Engineer: The target is a glyoxalase from Bacillales: MTEYLESIHHVQLAAPVGGEEKARRFYKDILGFTEVEKPAQMRANGGCWFEQGSISLHIGIETPFVPAERAHPALYTSHLEDLAERLQQYQIDVEFDTRYEGYKRFYVYDPFRNRIEILQRES

The starting nanobody, numbered sequentially along its chain, is: QVQLQESGGGLVQAGGSLRLSCVASGRLSDDYTMVWFRQAPGKERKFVAAIQDGRTMYAESVKGRFTISRDNAKNTVHLQMNSLKPEDTAVYYCHSYDFLLRVSYWGKGTQVTVSS

A model of the two together, with the target as the first chain:
């Protein structure tokens, strides 16, 4: 059987009109992403593109915006405890979750209430 | 609305043991994660242990020495702390986060002091 798909190229999340600075505060300043320039033809649509390591994350503007209740990306880290502490320093609560055997993980919401899962393999 | 109250802290010599308790006023379902954090003076609050639906998670610094458990009938979470070290000295906080309501519940903390 041919393996037609290789990897995730990027994850697209959404934000309401004017959400770009909140996205930068959360994804760039707190989570450590680097903002990358959008292609010129896409800049008029607003939003921000972010990268960290092999992760590419796009925040697109959506009107009206309603966050999904269940759909979310899951991101690996090797620094789960440190990241949870950093988020709490910025007054961002996390929900630790023990239900996934073999992993430590928590959920966090971005400023737009997009759900983000952060996980680390238990060693 | 839930209120959390810790107890069981105190002064103990290195190598000793303490058992902390956290009692919740109000009902918490097994789905909610109960978490212990600790905070040394001048330091950030640090994750210690969590329990959810009978499954546990521990910070690397306490793994093998601390055990978290829950008694749902009494709405109580315990942290058994063995082989205590001076580095374990901190105020220990009980915490739960209700993701649906987006509300954090924190206890007032209980002091643990481990002398050498």
């Amino acid at each position: 059987m041919t393996e037609y798909l290789e990897s995730i190229h990027h994850v697209q999340l959404a934000a309401p009109v004017g959400g770009e600075e909140k996205a930068r505060r959360f994804y760039k300043d707190i989570l450590g992403f680097t903002e990358v320039e959008k292609p010129a033809q896409m800049r008029a649509n607003g939003g921000c593109w972010f990268e960290q390591g092999s992760i590419s994350l796009h925040i697109g503007i959506e009107t009206p915006f309603v966050p999904a209740e269940r759909a979310h990306p899951a991101l690996y880290t090797s620094h789960l405890e440190d990241l949870a502490e950093r988020l709490q320093q910025y007054q961002i609560d996390v929900e630790f979750d023990t239900r996934y055997e073999g992993y430590k993980r928590f959920y966090v919401y971005d400023p737009f209430r997009n759900r983000i899962e952060i996980l680390q393999r238990e060693s | 609305q839930v209120q959390l109250q810790e107890s069981g802290g105190g002064l103990v010599q290195a190598g000793g043991s303490l058992r902390l308790s956290c009692v919740a006023s109000g009902r918490l379902s097994d789905d909610y994660t109960m978490v212990w954090f600790r905070q040394a003076p001048g330091k950030e609050r640090k994750f210690v242990a969590a329990i959810q639906d009978g499954r546990t998670m521990y910070a690397e610094s306490v793994k093998g020495r601390f055990t978290i458990s829950r008694d749902n009938a009494k709405n109580t979470v315990h942290l058994q702390m063995n082989s205590l070290k001076p580095e374990d000295t901190a105020v220990y906080y009980c915490h739960s986060y209700d993701f649906l309501l987006r509300v954090s519940y924190w206890g007032k903390g209980t002091q643990v002091t481990v002398s050498s």

Analyst: Every structure and outcome here is computed, with no laboratory measurement behind it.

Engineer: The binder's Val35, in CDR1, rests against target Phe96. Does V35I improve affinity?

Analyst: No, predicted affinity drops sharply, and no reliable pose emerges. There may be no room for another carbon beside that ring.

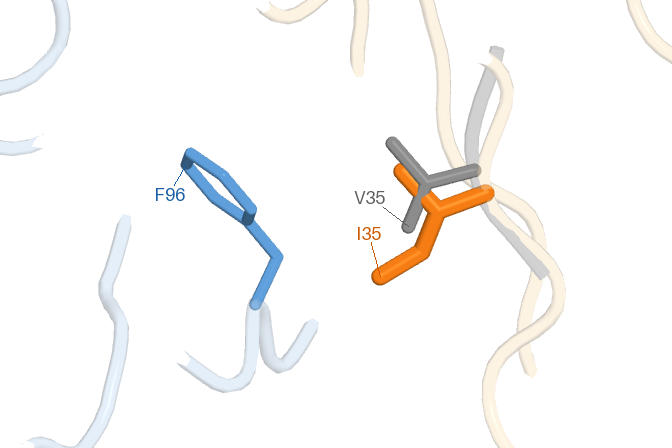
V35I beside target Phe96, with the old side chain gray, the new one orange and target residues blue. Throughout, dashed lines are the polar contacts of just the one model drawn; the description keeps to bonds found in a majority of the models.

Engineer: In CDR2, Met57 lies against target Phe96, Thr98 and Lys104. Does the nanobody bind better with M57L?

Analyst: No, it is predicted to bind worse, and its placement becomes uncertain. Branched leucine may fit this parent less easily than flexible methionine.

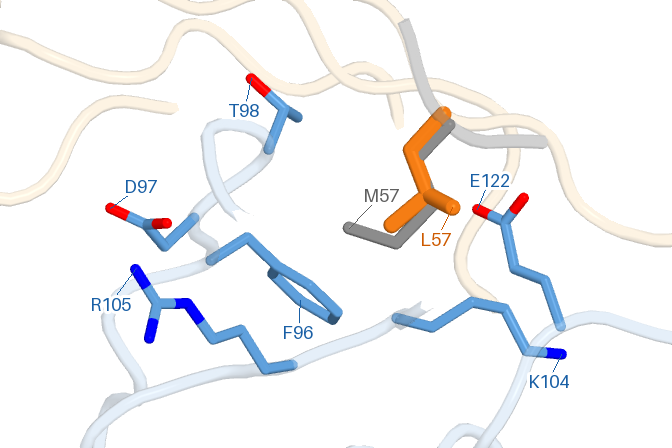
M57L near target Phe96, Thr98 and Lys104.

Engineer: How would T56V, A59I, Y97E and F99V together change engagement? Binder Thr56 and Ala59 graze target Thr98 and Glu81, respectively. In CDR3, Tyr97 meets target Asp93 and Glu95, and Phe99 meets target Glu95 and Tyr109.

Analyst: Modelled engagement weakens greatly, with no dependable pose. Trading aromatic rings for a small side chain and an acid near target acids could hurt, but no change is isolated.

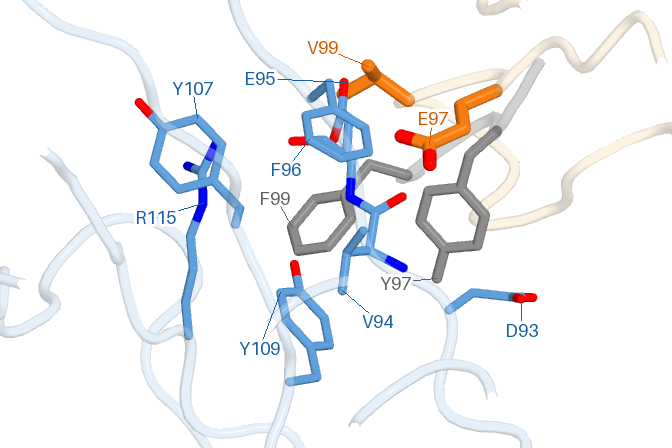
Y97E and F99V on the parent's pose, near target Asp93, Glu95 and Tyr109.

Engineer: Binder Thr33 touches target Phe96 and hydrogen-bonds to its backbone. Does T33D, with V35R, A59I and F99T, improve affinity?

Analyst: No, computed affinity falls steeply, and the arrangement is unresolved. Charges beside the target's hydrophobic Phe96 are one possible cause among several.

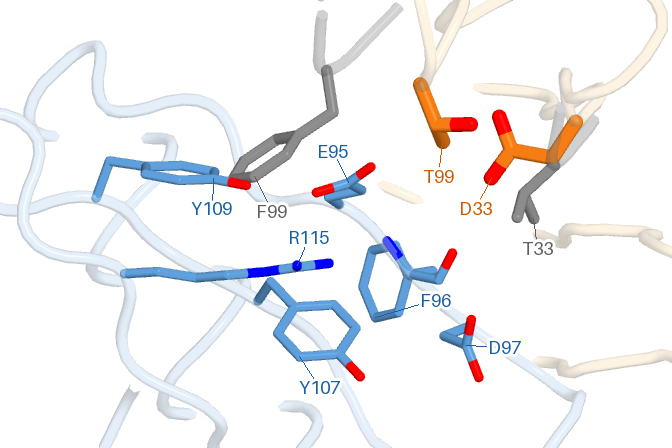
F99T and T33D near target Glu95, Phe96 and Tyr109.

Engineer: Is binding better with V35F, replacing the valine against target Phe96?

Analyst: No, it is predicted to be far worse, without a credible pose. Both isoleucine and phenylalanine do badly here, suggesting a tight space.

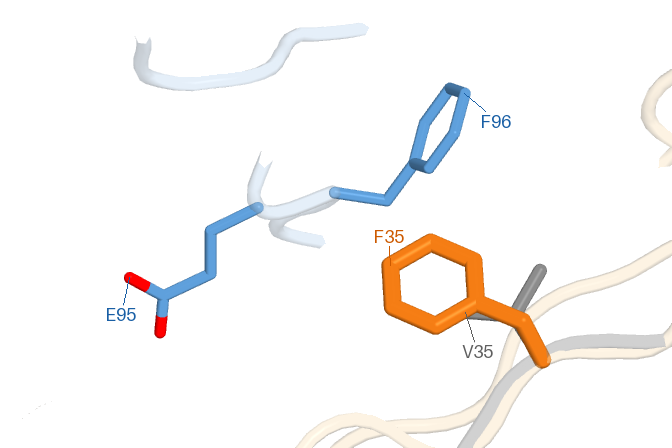
V35F on the parent's pose, beside target Glu95 and Phe96.

Engineer: What does Y97Q do to engagement, given that the tyrosine lies against target Asp93 and Glu95?

Analyst: Predicted engagement is about unchanged, so the parent stays. Glutamine hydrogen-bonds to the backbone of target Val94 and Phe96. Losses elsewhere may offset that, including binder Lys46's salt bridge to target Glu85 and binder Ser104's hydrogen bond to target Asp93.

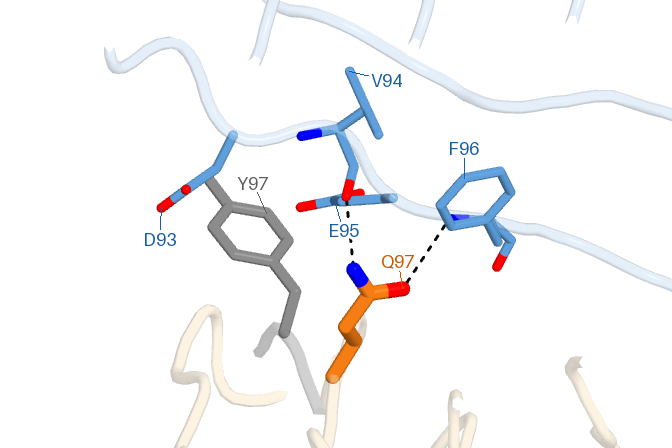
Y97Q near target Asp93, Val94, Glu95 and Phe96.

Engineer: Binder Ala59 only brushes target Glu81. Does A59P raise affinity?

Analyst: No, expected affinity drops, and the pose is uncertain. So faint a contact explains little, though proline might disturb neighboring binder Glu60, which forms a salt bridge with target Lys104.

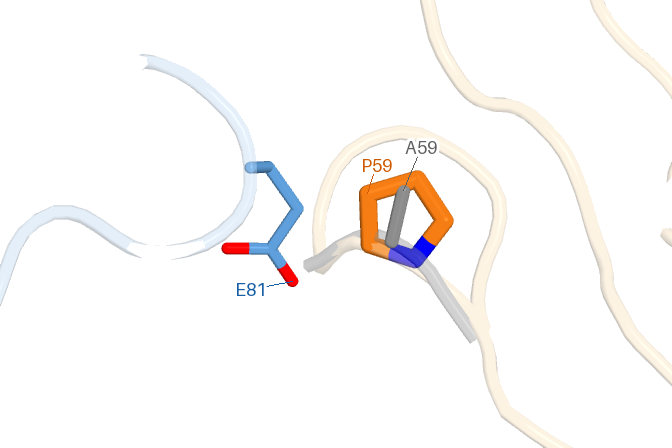
A59P near target Glu81.

Engineer: Gln52 in CDR2 lies along target Asp97, Thr98 and Arg99, hydrogen-bonding with Thr98. Does Q52D give better binding?

Analyst: No, the prediction is much worse, with no trustworthy pose. Target Arg99 could attract an acid, but repulsion from target Asp97 may matter more.

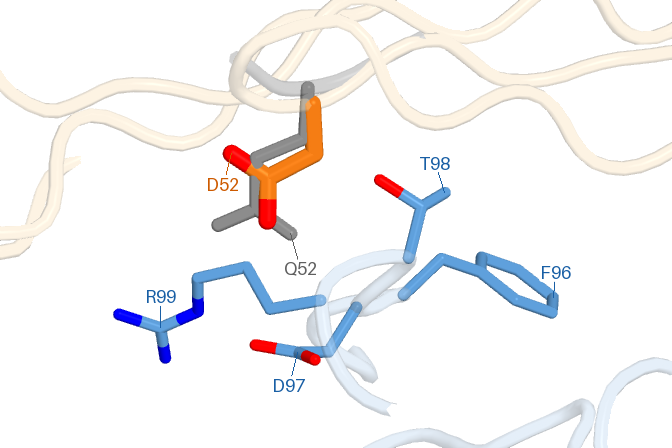
Q52D on the parent's pose, near target Asp97, Thr98 and Arg99.

Engineer: How does M57Q affect engagement, replacing the methionine against target Phe96, Thr98 and Lys104?

Analyst: It weakens greatly in the prediction, and no pose is convincing. Glutamine fares worse than leucine, suggesting this spot prefers a nonpolar side chain.

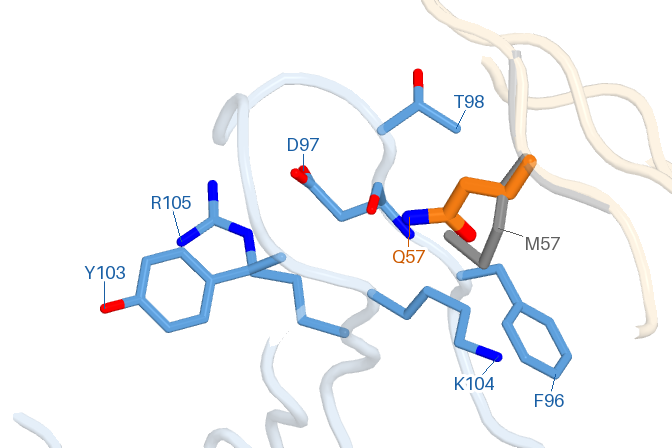
M57Q on the parent's pose, near target Phe96, Thr98 and Lys104.

Engineer: Ser104 in CDR3 hydrogen-bonds to target Asp93. Does S104R improve affinity?

Analyst: Yes, predicted affinity improves greatly, and this becomes the parent. Arginine forms salt bridges with target Asp93 and Glu95, so its reach and positive charge probably suit this acidic patch. Binder His95 and Tyr97 gain hydrogen bonds to target Glu95 and Tyr109, respectively. Binder Thr33 and Val35 ease away from target Phe96, and binder Lys46 loses its salt bridge.

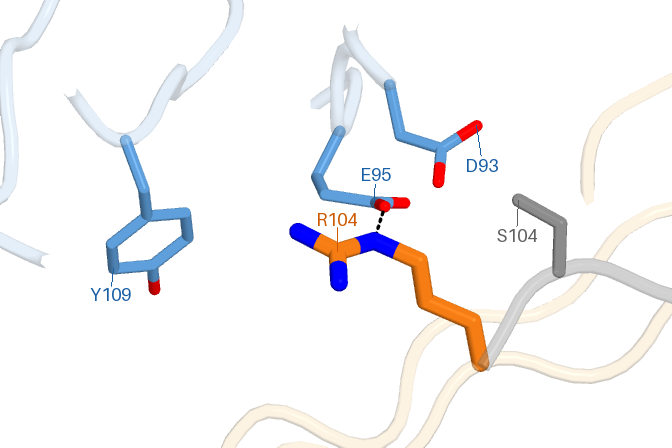
S104R near target Asp93, Glu95 and Tyr109.

Engineer: Ile51 in CDR2 just skims target Thr98. Is binding better with I51S?

Analyst: No, it is modelled as about the same, so isoleucine stays. Serine skims that residue too, suggesting this side chain adds little to the interface.

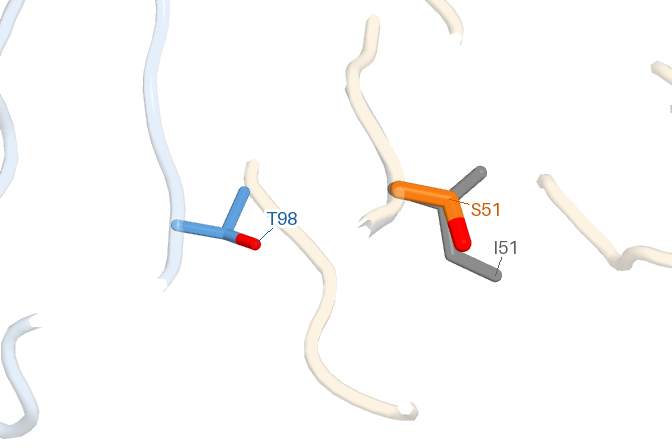
I51S near target Thr98.

Engineer: Binder Gln52 now touches target Arg99 and hydrogen-bonds through its own backbone to target Thr98. How would Q52T change engagement?

Analyst: It strengthens predicted engagement and is carried forward. Threonine keeps both contacts and adds a hydrogen bond to target Thr98, while binder Asp31's backbone gains one to target Arg99. Binder Arg55 and Met57 lose some packing. A short, neutral hydroxyl side chain seems to suit this loop, where aspartate did not.

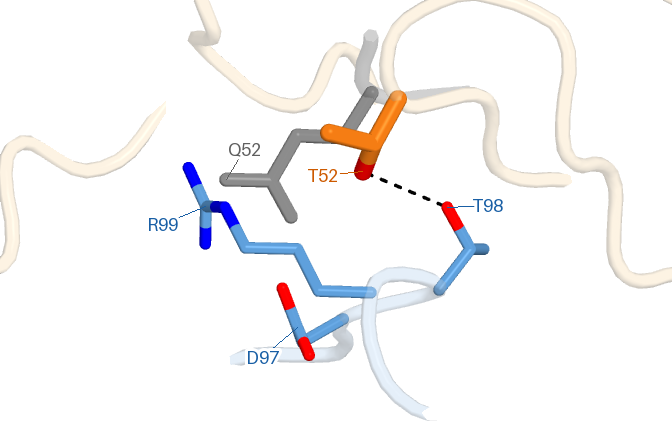
Q52T near target Asp97, Thr98 and Arg99.

Engineer: Do Y32S, I51F, Y97R and F99I together improve affinity? Binder Tyr32 and Ile51 graze target Arg99 and Thr98, respectively. Binder Tyr97 contacts target Glu95 and Tyr109, while binder Phe99 meets target Glu95 and Tyr107 and makes a backbone hydrogen bond to target Arg115.

Analyst: No, computed affinity drops sharply, leaving no reliable pose. Losing both CDR3 rings may be costly, but the causes cannot be separated.

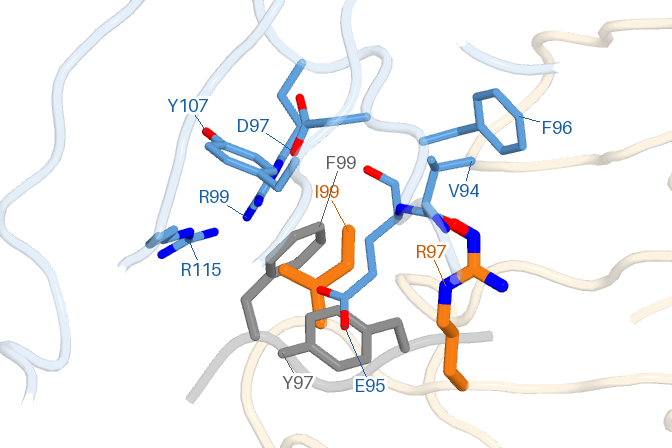
F99I and Y97R near target Glu95, Tyr107 and Arg115.

Engineer: In this parent, Met57 touches target Phe96 and Lys104. Does it bind better with M57L?

Analyst: No, about the same by prediction, and methionine stays. Leucine keeps only the contact with target Lys104. This change hurt earlier, so the firmer contacts elsewhere may now cushion it.

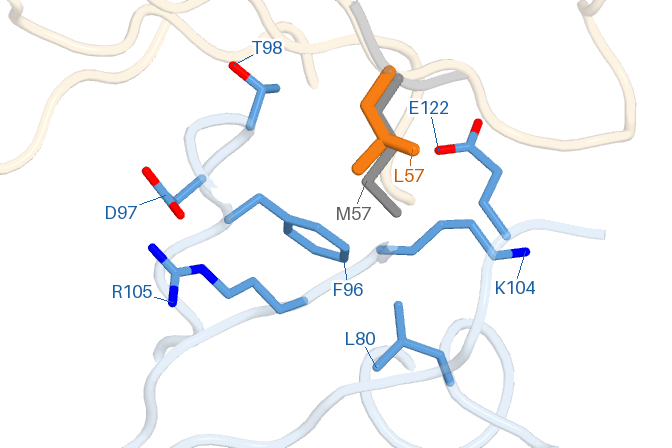
M57L near target Phe96, Thr98 and Lys104.

Engineer: Arg102 in CDR3 hydrogen-bonds to the backbone of target Ala68, Glu69 and Arg113 and rests on target Tyr109, close to the positive charges of target Arg113 and Arg115. What does R102I do to engagement?

Analyst: Modelled engagement weakens greatly, and the pose is unresolved. Isoleucine cannot make those hydrogen bonds, which probably outweigh the charge repulsion.

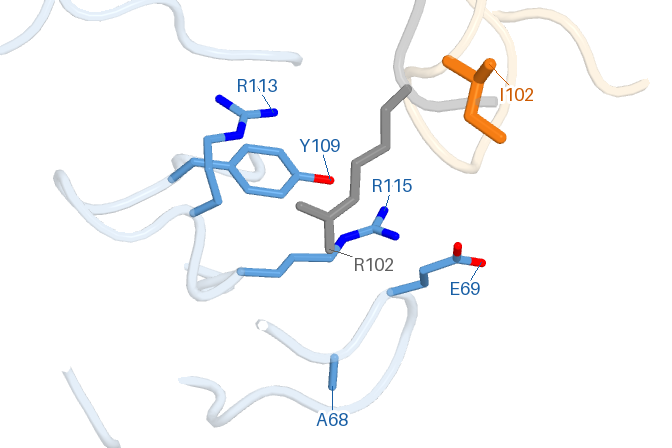
R102I near target Ala68, Glu69, Tyr109, Arg113 and Arg115.

Engineer: Do Y32E, T33E, V35S and Y97K raise affinity? The old CDR1 residues lightly touch the target between Phe96 and Arg99, and binder Tyr97 contacts target Glu95 and Tyr109.

Analyst: No, predicted affinity falls steeply, with no dependable pose. New acids near target Asp97 or the lost hydrogen bond to target Tyr109 could contribute, though neither is isolated.

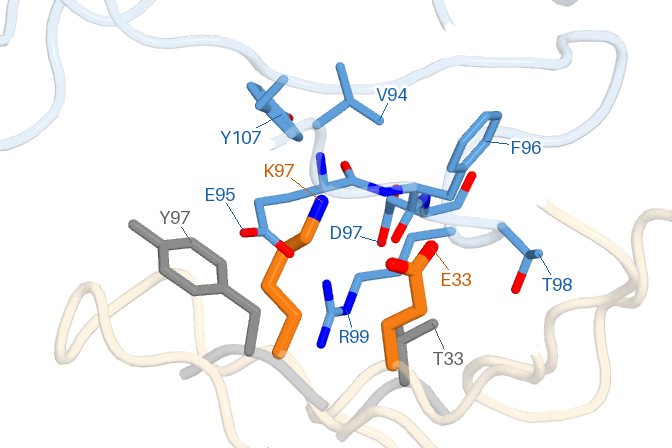
Y97K and T33E on the parent's pose, near target Glu95, Phe96 and Asp97.

Engineer: Val103 in CDR3 has no lasting target contact. Is binding better with V103I?

Analyst: No, it is expected to be about the same, and valine stays. Isoleucine makes no lasting contact either, which probably explains it.

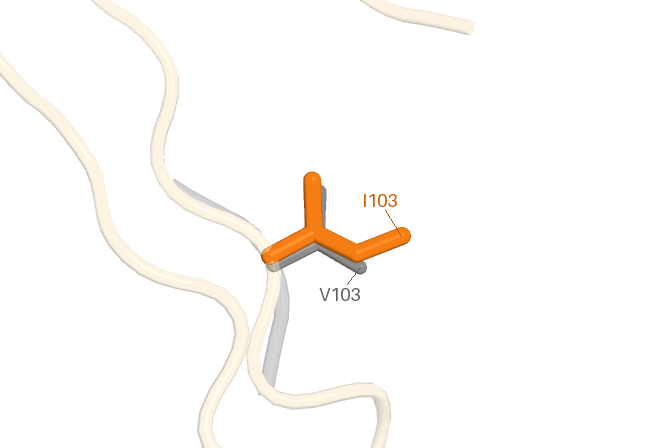
V103I, with no target residue close enough to draw.

Engineer: How would Y32S, T33S, T56P and M57L together change engagement? Binder Tyr32 grazes target Arg99, Thr33 grazes target Phe96, Asp97 and Arg99, and Thr56 grazes target Thr98 and Glu122. Binder Met57 touches target Phe96 and Lys104.

Analyst: Predicted engagement strengthens, and all are kept. Binder Ser33 hydrogen-bonds to target Phe96's backbone, and Leu57 lies against target Thr98 and Lys104. Binder Ser32 makes no lasting contact, and Pro56 only skims target Thr98. In the framework, Phe37 gains packing against target Gln88 and Val94, and Glu44 against target Glu85, while binder Asp31 loses its backbone hydrogen bond. The nanobody may settle more snugly, but no single change earns the credit, and M57L alone made little difference on this parent.

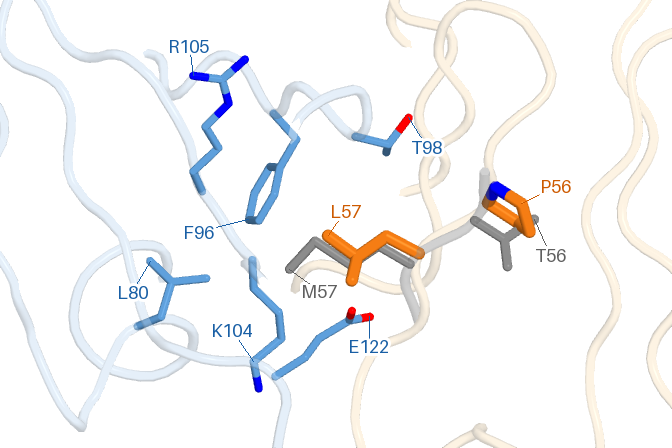
M57L and T56P near target Phe96, Thr98 and Lys104.

Engineer: Which design is best overall?

Analyst: That one, combining Y32S, T33S, Q52T, T56P, M57L and S104R. It is predicted to bind far better than the start, with a confidently modelled interface: QVQLQESGGGLVQAGGSLRLSCVASGRLSDDSSMVWFRQAPGKERKFVAAITDGRPLYAESVKGRFTISRDNAKNTVHLQMNSLKPEDTAVYYCHSYDFLLRVRYWGKGTQVTVSS

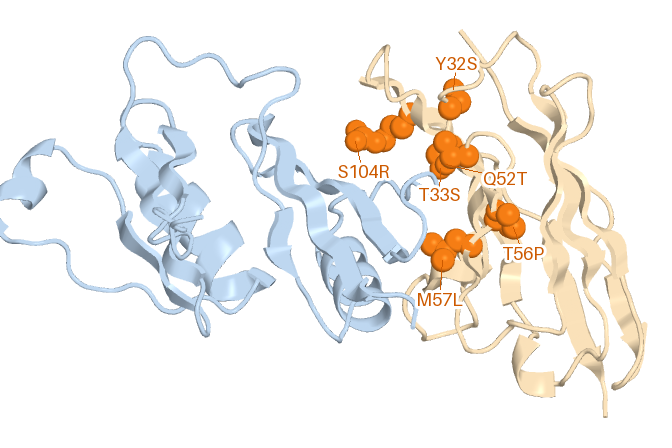
The final complex, with the target pale blue, the binder pale orange and side chains that differ from the start as orange spheres.

Engineer: What does this target want from a binder?

Analyst: The predictions favor a binder that covers the target from Asp93 to Arg99. Arginine at binder position 104, pairing with target Asp93 and Glu95, gives the clearest gain. Small hydroxyl side chains suit binder positions 52 and 33, hydrogen-bonding to target Thr98 and the backbone of target Phe96. Binder Phe37 and Phe47 cover that phenylalanine, while position 57 favors a nonpolar residue.

In CDR3, the predictions favor keeping Arg102. Binder Tyr97 and Phe99 lie against target Glu95 and nearby tyrosines, though glutamine was tolerated at 97 in the starting design and Phe99 was never changed alone. Further salt bridges join binder Asp31, Arg55 and Glu60 to target Arg99, Glu101 and Lys104, respectively.

The predictions disfavor extra bulk at binder position 35, aspartate at 52, glutamine at 57, proline at 59 and isoleucine at 102.